The target was a FixJ family two-component response regulator from Povalibacter.

Target sequence: MADRGRIVIVEDDPGLNQAVLRLLQAAGFEAVGFDTATAALADQSARKTACLVVDVHLADMTGYEFLHRLSLAGPLPPVIIVTAHDNASSRRQAQSIGAAEYLTKPFPGRLLVDAVKRIVTESSAKS

Starting minibinder sequence: QLREIAREFLKAYEGDDVKEIMKKLKKKMNDRDYNQLRSDVQKFMIEEMAEREEKRRKKRKKR

Predicted starting complex, target first:
């Protein structure tokens, strides 16, 4: 089976970042976390991931600003948006990016795992 | 402190109930305290799911 199961997480809360990594690893995925958007932009792995999980509210820039900058270098991988503040502007930006999933905090961990599994499966089917 | 409160709530409540309780608590605290509580609750919900997944993997390996 395909081994393109690496997931990238961009989340500035270190405890939440580690918790998400633990969850995805327990679910069978390889996962890498970045505490800042700047660090994720500097590392090419964010563009070569099977699924990119991005918090909208990052300390150094918004998650949407991060995704815009990432998109300048090539097509975005499938994106899961995570936000503490659900509003019409955020939903429009998620739709504009073509986000595969949109999760509002607090959400059950099962929803994240299920979204990642679906996205990775869909990514494999395209090949 | 807020971490302890979140832990106690997660022992008693599940998914949709958590969101409803958080809505009520938002009315009773300032934005900074609420934002920290939401972060702690999210963290514990993810950690709880991670523990469940780890137990499921361990059980599958035993079989």
């Amino acid at each position: 089976m395909a081994d393109r199961g690496r997931i990238v997480i961009v989340e500035d809360d270190p405890g939440l970042n580690q918790a998400v990594l633990r969850l995805l690893q327990a679910a069978g995925f390889e996962a890498v976390g970045f505490d800042t958007a700047t660090a994720a932009l500097a590392d090419q792995s964010a563009r070569k991931t099977a699924c990119l999980v991005v918090d909208v509210h990052l300390a150094d820039m918004t998650g949407y600003e991060f995704l815009h900058r990432l998109s300048l270098a090539g097509p975005l991988p499938p994106v899961i948006i995570v936000t503490a503040h659900d509003n019409a502007s955020s939903r429009r930006q998620a739709q504009s990016i073509g986000a595969a999933e949109y999760l509002t905090k607090p959400f059950p961990g099962r929803l994240l795992v299920d979204a990642v599994k679906r996205i990775v499966t869909e990514s494999s089917a395209k090949s | 402190q807020l971490r302890e409160i979140a832990r106690e709530f997660l022992k008693a409540y599940e998914g949709d109930d958590v969101k409803e309780i958080m809505k009520k608590l938002k009315k009773k605290m300032n934005d900074r305290d609420y934002n920290q509580l939401r972060s702690d609750v999210q963290k514990f919900m993810i950690e709880e799911m991670a523990e469940r997944e780890e137990k499921r993997r361990k059980k599958r390996k035993k079989r």

Structures and binding changes alike were predicted by computer, not measured in the lab.

The thing to know about the first variant, E51A+E53Q, is that it greatly weakened the predicted interaction. Binder E53 had rested against target A26 and formed a salt bridge with target R110, while binder E51 only grazed target R22. Removing two acids near these arginines may have cost attraction, but the variant could not be placed reliably, so its contacts were unknown.

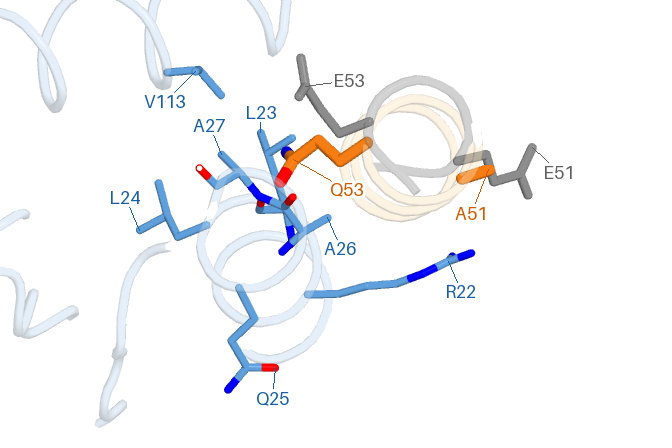
E51A+E53Q overlaid on the earlier pose near target R22, A26 and A27, with old side chains gray, new ones orange and target residues blue. Each close-up shows one of several predicted models, with close polar atoms joined by dashes; some don't hold up in repeat predictions, and the text doesn't count them.

Against the running best, still the starting design, Q42R+E54M was predicted to make a far poorer binder. Binder Q42 had sat among target L16, K105, P106 and F107, hydrogen bonding to the F107 backbone, and binder E54 had paired with target R22. No dependable pose emerged. Arginine may have fitted badly in a largely nonpolar site beside a lysine.

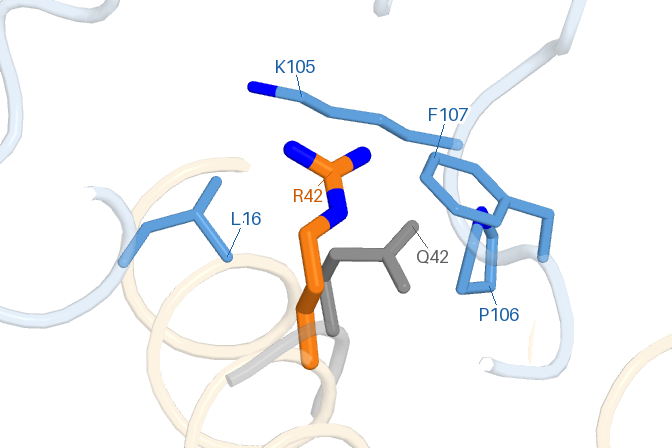
Q42R overlaid on the earlier pose, among target L16, K105, P106 and F107.

With K19V+A50M+E54D, predicted binding deteriorated sharply, and the binder's placement became uncertain. K19, on the binder's second helix, had hydrogen bonded to target T104 and P106, which a valine side chain cannot do. On its third helix, A50 had lain against target R22 and L23, where methionine might crowd, and aspartate shortened the acid that reached R22. Any of these could have contributed.

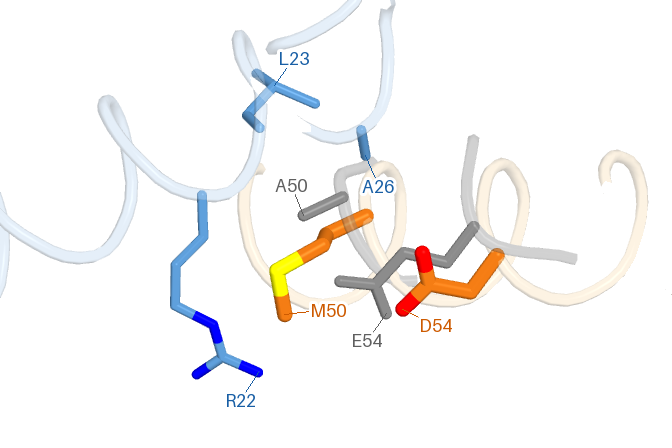
A50M+E54D beside target R22, L23 and A26.

I46M+E54L rendered the binder neither more nor less potent in the prediction. Binder M46 kept isoleucine's contacts with target A19, V20 and F107, exchanging L23 for G109. Binder L54 gave up the salt bridge to target R22 and leaned on A26 instead, suggesting that the bridge was replaceable. Neither mutation was kept.

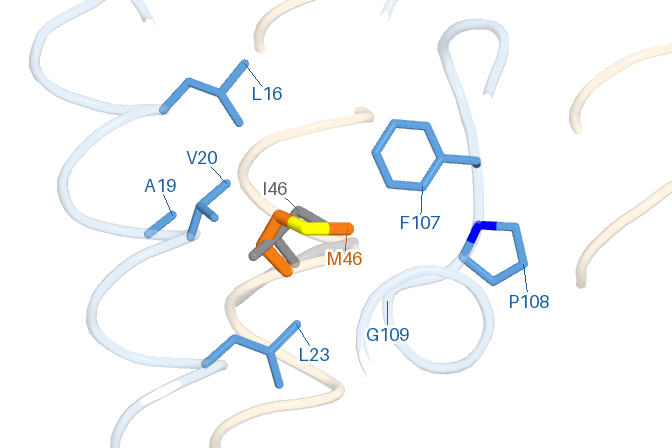
I46M among target A19, V20, L23, F107 and G109.

S39D+A50Q+R56K severely weakened the modelled interaction and left no trustworthy pose. Binder S39 had hydrogen bonded to target D13, so aspartate probably set two negative charges together. Glutamine also added bulk at binder position 50, while binder R56 had made no lasting contact.

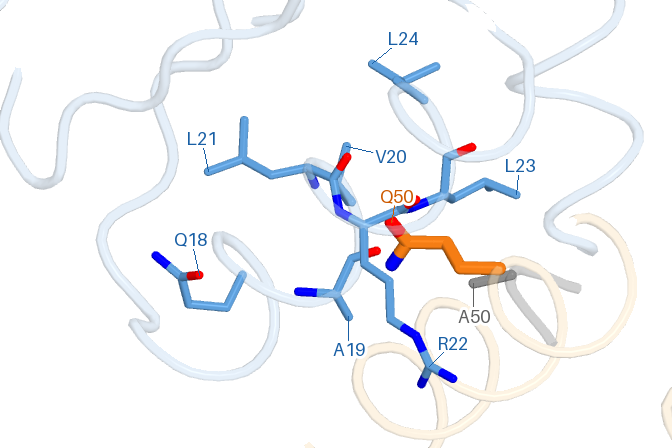
A50Q overlaid on the earlier pose near target A19, R22 and L23.

Against the running best, R7L+R57K was predicted to make a better binder, and both mutations were carried forward. Position 7, on the binder's first helix, had no stable target contact before or after. Binder R57 had lain against target A26, whereas lysine only brushed Q25 and A26. Binder M45 gained contact with target P106, but these small shifts did not clearly explain the improvement.

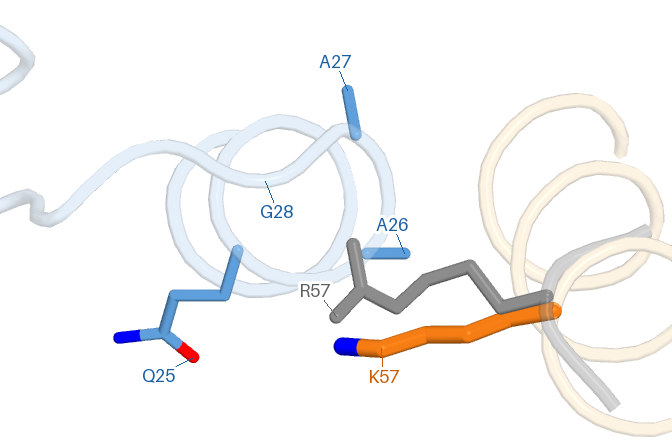
R57K beside target Q25, A26, A27 and G28.

The takeaway for I46V+M49G was that predicted binding held steady, so the pair was not adopted. Binder V46 still met target A19, V20 and L23, trading F107 for L16. Glycine lost nearly all of binder M49's contact with target L23, G109 and R110. A new hydrogen bond between the backbones of binder M45 and target G109 may have compensated.

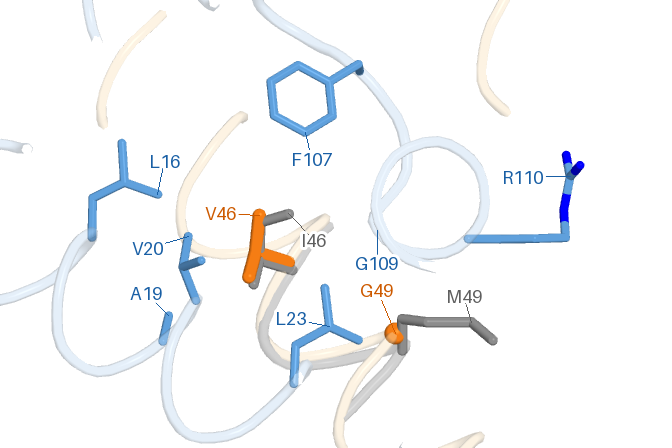
I46V+M49G facing target L16, A19, V20, L23, G109 and R110.

I46V+E53I left the binder's expected potency about the same and was also set aside. Binder V46 held target A19, V20 and L23 but lost F107. Binder E53 no longer bridged to target R110 in the running best, so isoleucine had no such bond to lose, and it touched both A26 and A27. Binder E51 picked up a salt bridge with target R22.

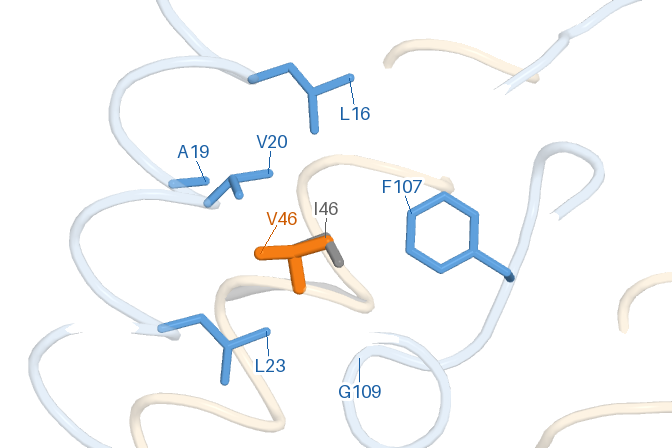
I46V near target A19, V20, L23 and F107.

The thing to know about R38Y+A50I+E51L is that it greatly weakened the computed interaction. Binder Y38 still met target A84, K105 and P106, binder I50 still met target R22 and L23, and position 51 lost only a glancing contact. Elsewhere, binder K19 lost its hydrogen bonds to the target backbone, and binder Q42 lost target K105. The bulkier replacements may have shifted how the binder sat.

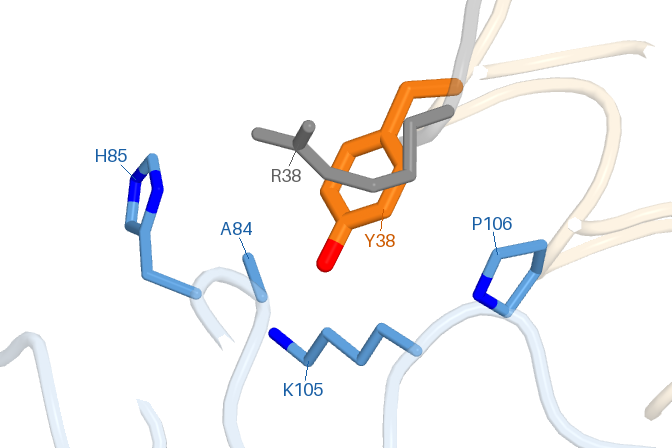
R38Y beside target A84, H85, K105 and P106.

Compared with the running best, Q42M+M49F+E51A was predicted to give a poorer binder. Binder M42 retained glutamine's neighbours but not its hydrogen bond to the target F107 backbone. Binder F49 added target V113 to the methionine's contacts, and binder A51 no longer reached target R22. The added nonpolar contact was apparently not enough, though no single mutation could be blamed.

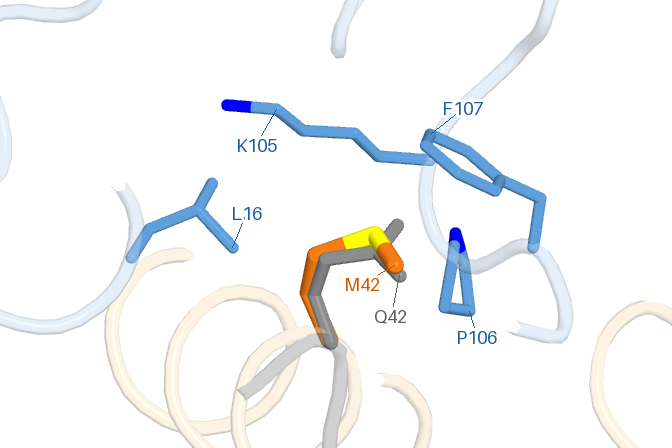
Q42M among target L16, K105, P106 and F107.

For K43V+M49G+E54L, modelled binding held steady, and the running best stayed. Binder V43 kept target L16 but lost G15 and the salt bridge to D13. Binder G49 scarcely reached target L23, and binder L54 moved from target R22 to A26. Giving up both salt bridges at no clear net cost suggested that neither was essential.

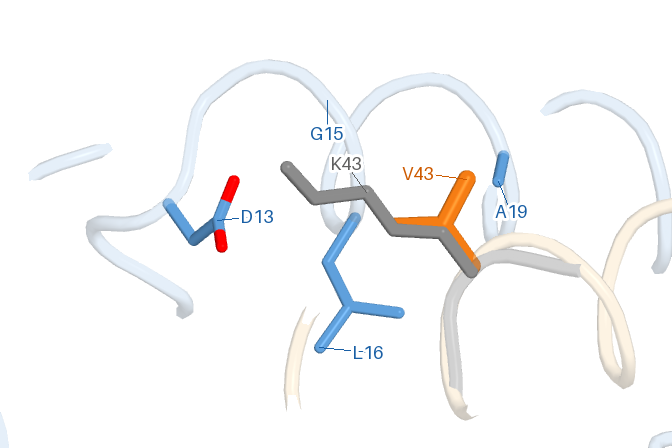
K43V near target D13, G15, L16 and A19.

M22I+M45N+E51W rendered the binder much less potent in the prediction. Binder M45 had covered target P106, F107 and P108, a nonpolar stretch that the shorter, polar asparagine only skimmed. Binder positions 22 and 51 lost their faint contacts, and binder K19 lost its hydrogen bonds to target T104 and P106. A loosened hold on this loop was a plausible cause.

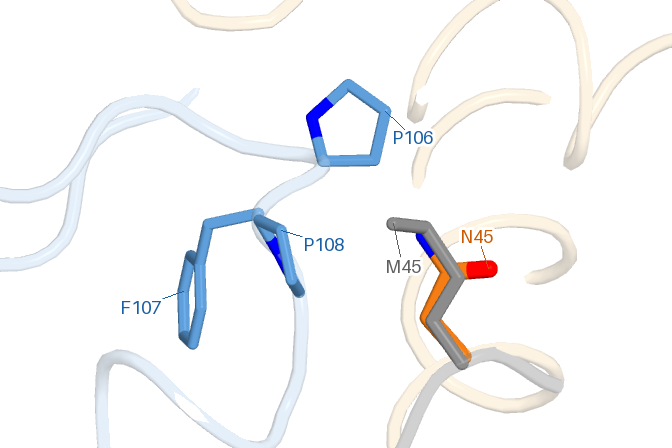
M45N beside target P106, F107 and P108.

K19E+R38V weakened the predicted interaction. Glutamate cannot donate the hydrogen bonds that binder K19 had made to target T104 and P106, and it found no stable partner. The short binder V38 kept target K105 but lost A84 and P106. Further along, binder K43 lost its bridge to target D13 and binder I46 lost target F107, suggesting that the disturbance spread.

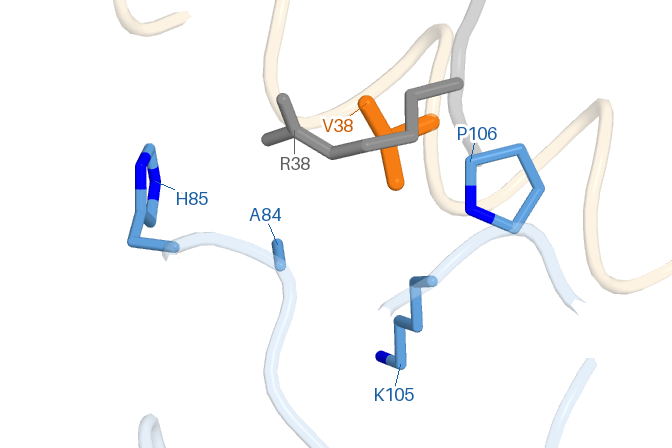
R38V near target A84, H85, K105 and P106.

Against the running best, I46P+M49L was predicted to leave a far poorer binder, with no reliable placement. Binder I46 and M49 had together covered the target patch around V20, L23, F107 and G109. Since earlier variants had tolerated methionine or valine at 46 and even glycine at 49, proline distorting the third helix was the likelier cause.

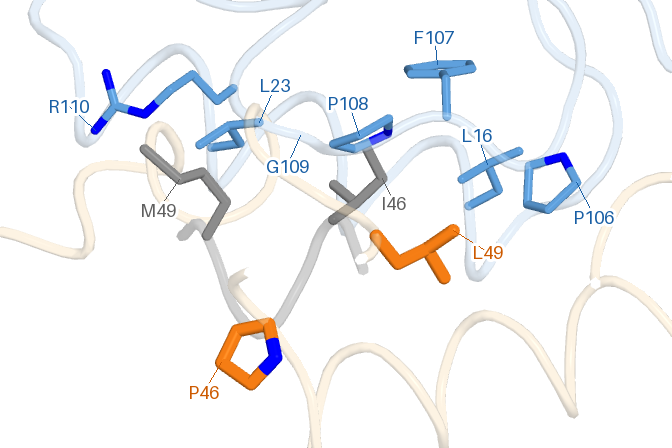
I46P+M49L overlaid on the earlier pose near target L23, F107, G109 and R110.

The takeaway for Q42L+K43V+E53I was that predicted binding improved, making this the running best. Binder L42 occupied the site between target L16, K105, P106 and F107 without glutamine's hydrogen bond. Binder V43 kept target L16 while dropping the D13 salt bridge, and binder I53 reached target A27 as well as A26. Nonpolar side chains plausibly suited these surfaces, being cheaper to remove from water. However, K43V and E53I had each appeared in neutral variants and Q42M in a poorer one, so the credit belonged to the combination.

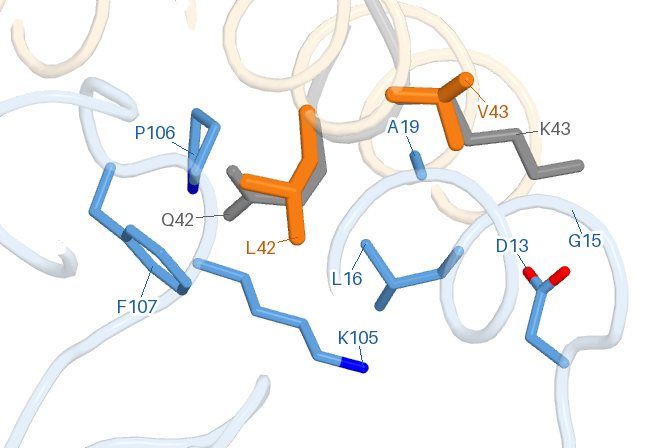
Q42L+K43V among target D13, L16, K105, P106 and F107.

D33P+L42Q+A50E rendered the binder far less potent, as modelled. Binder Q42 regained its hydrogen bond to target F107. Binder E50 formed a salt bridge with target R22, but binder E54 lost its own, and binder R38 and E47 lost target P106 and A19, respectively. Binder P33 made no stable contact, yet could have strained the third helix. Either that or the larger residue at 50 may have been responsible.

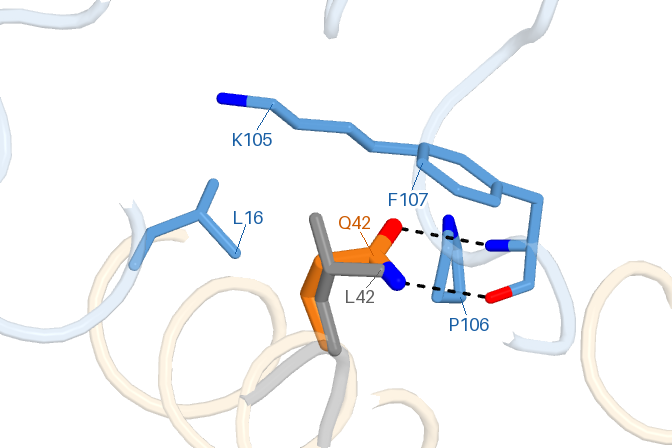
L42Q among target L16, K105, P106 and F107.

The thing to know about I46V+M49G, tried again on the newer running best, is that it greatly weakened the predicted interaction. As before, binder V46 lost target F107, glycine shed most of methionine's contacts, and binder M45 bonded to the target G109 backbone. This time valine did not gain target L16. The contacts hardly explained so large a difference, though a binder with fewer polar links may have depended more on this nonpolar patch.

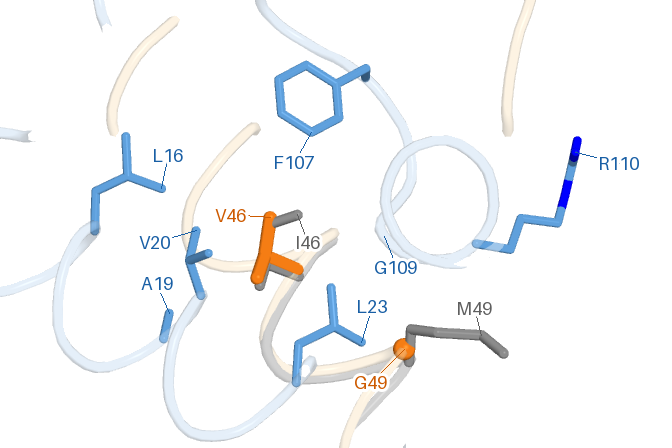
I46V+M49G facing target L16, V20, L23, F107 and G109.

Against the running best, D16K+L42Q was predicted to leave binding essentially unchanged, and it was not kept. Binder position 16 had no lasting target contact with either charge. Binder Q42 recovered its hydrogen bond to target F107, while binder R38 lost target P106. Glutamine and leucine thus seemed comparable here, which pointed to D33P or A50E in the earlier variant containing L42Q.

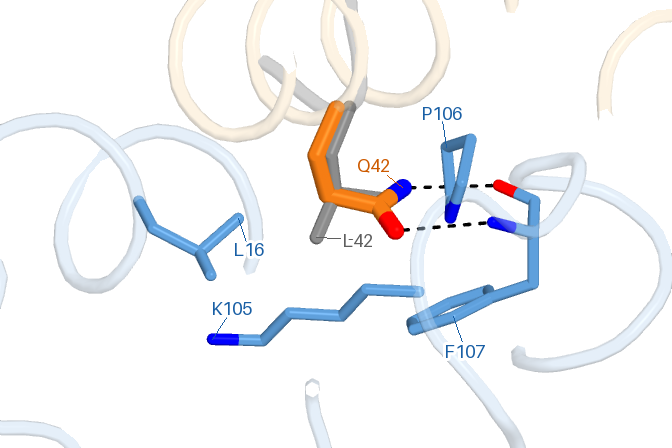
L42Q beside target L16, K105, P106 and F107.

With R38K+E51D, computed binding deteriorated. Binder R38 had stretched across target A84, K105 and P106, whereas lysine only hydrogen bonded to the A84 backbone. Binder D51 gained a salt bridge with target R22. The new polar bonds apparently did not make up for arginine's broader contact, though the mutations were not tested separately.

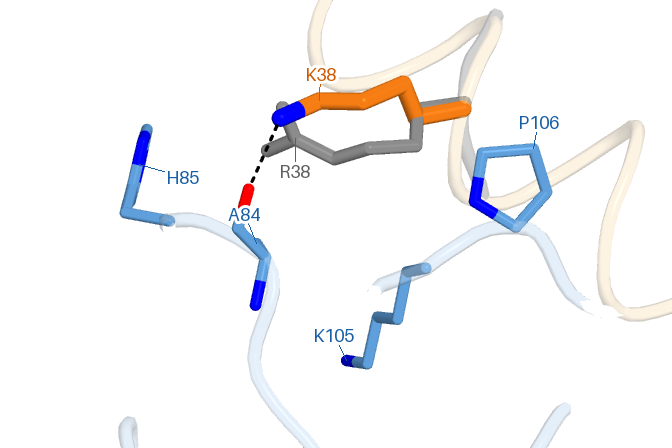
R38K beside target A84, H85, K105 and P106.

The best design overall carried R7L+Q42L+K43V+E53I+R57K. It was predicted to bind far better than the starting design, with a confidently modelled interface.

Final sequence: QLREIALEFLKAYEGDDVKEIMKKLKKKMNDRDYNQLRSDVLVFMIEEMAERIEKRKKKRKKR

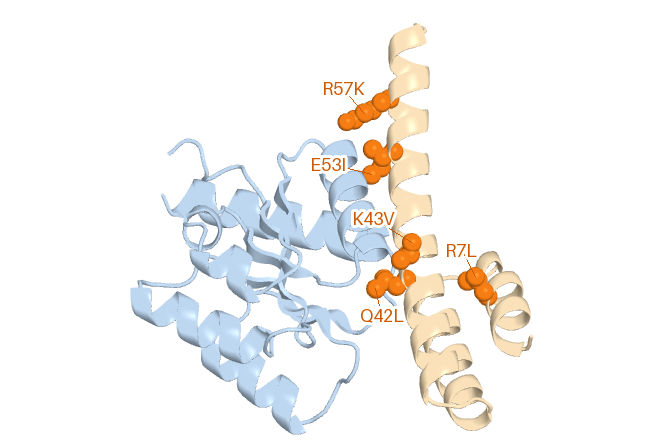
The whole final complex, with the target pale blue, the binder pale orange and side chains that differ from the start as orange spheres.

The predictions favored an unbroken third helix laying a mostly nonpolar face across the target's L16 to A27 helix and its K105 to P108 loop. At the centre, the binder did best with leucine or glutamine at 42, methionine at 45 against target F107 and P108, and I46 and M49 around target L23. Binder V43 and I53 suited the flanks. Position 50 was best left as alanine, since every variant with a larger residue there fared far worse, although each carried other mutations. The binder's polar contacts worth preserving appeared to be K19 donating a hydrogen bond to target T104, S39 bonding to target D13, and R38 spanning target A84, K105 and P106.

The predictions disfavored variants with proline in the binder's third helix, an acid at 19 or 39, arginine at 42, asparagine at 45 or a replacement for R38, all judged in combination with other mutations. New salt bridges to target R22 never came with a net gain. Trimming binder positions 46 and 49 together was harmless in one background and very costly in another, so the predictions favored keeping substantial nonpolar side chains at both.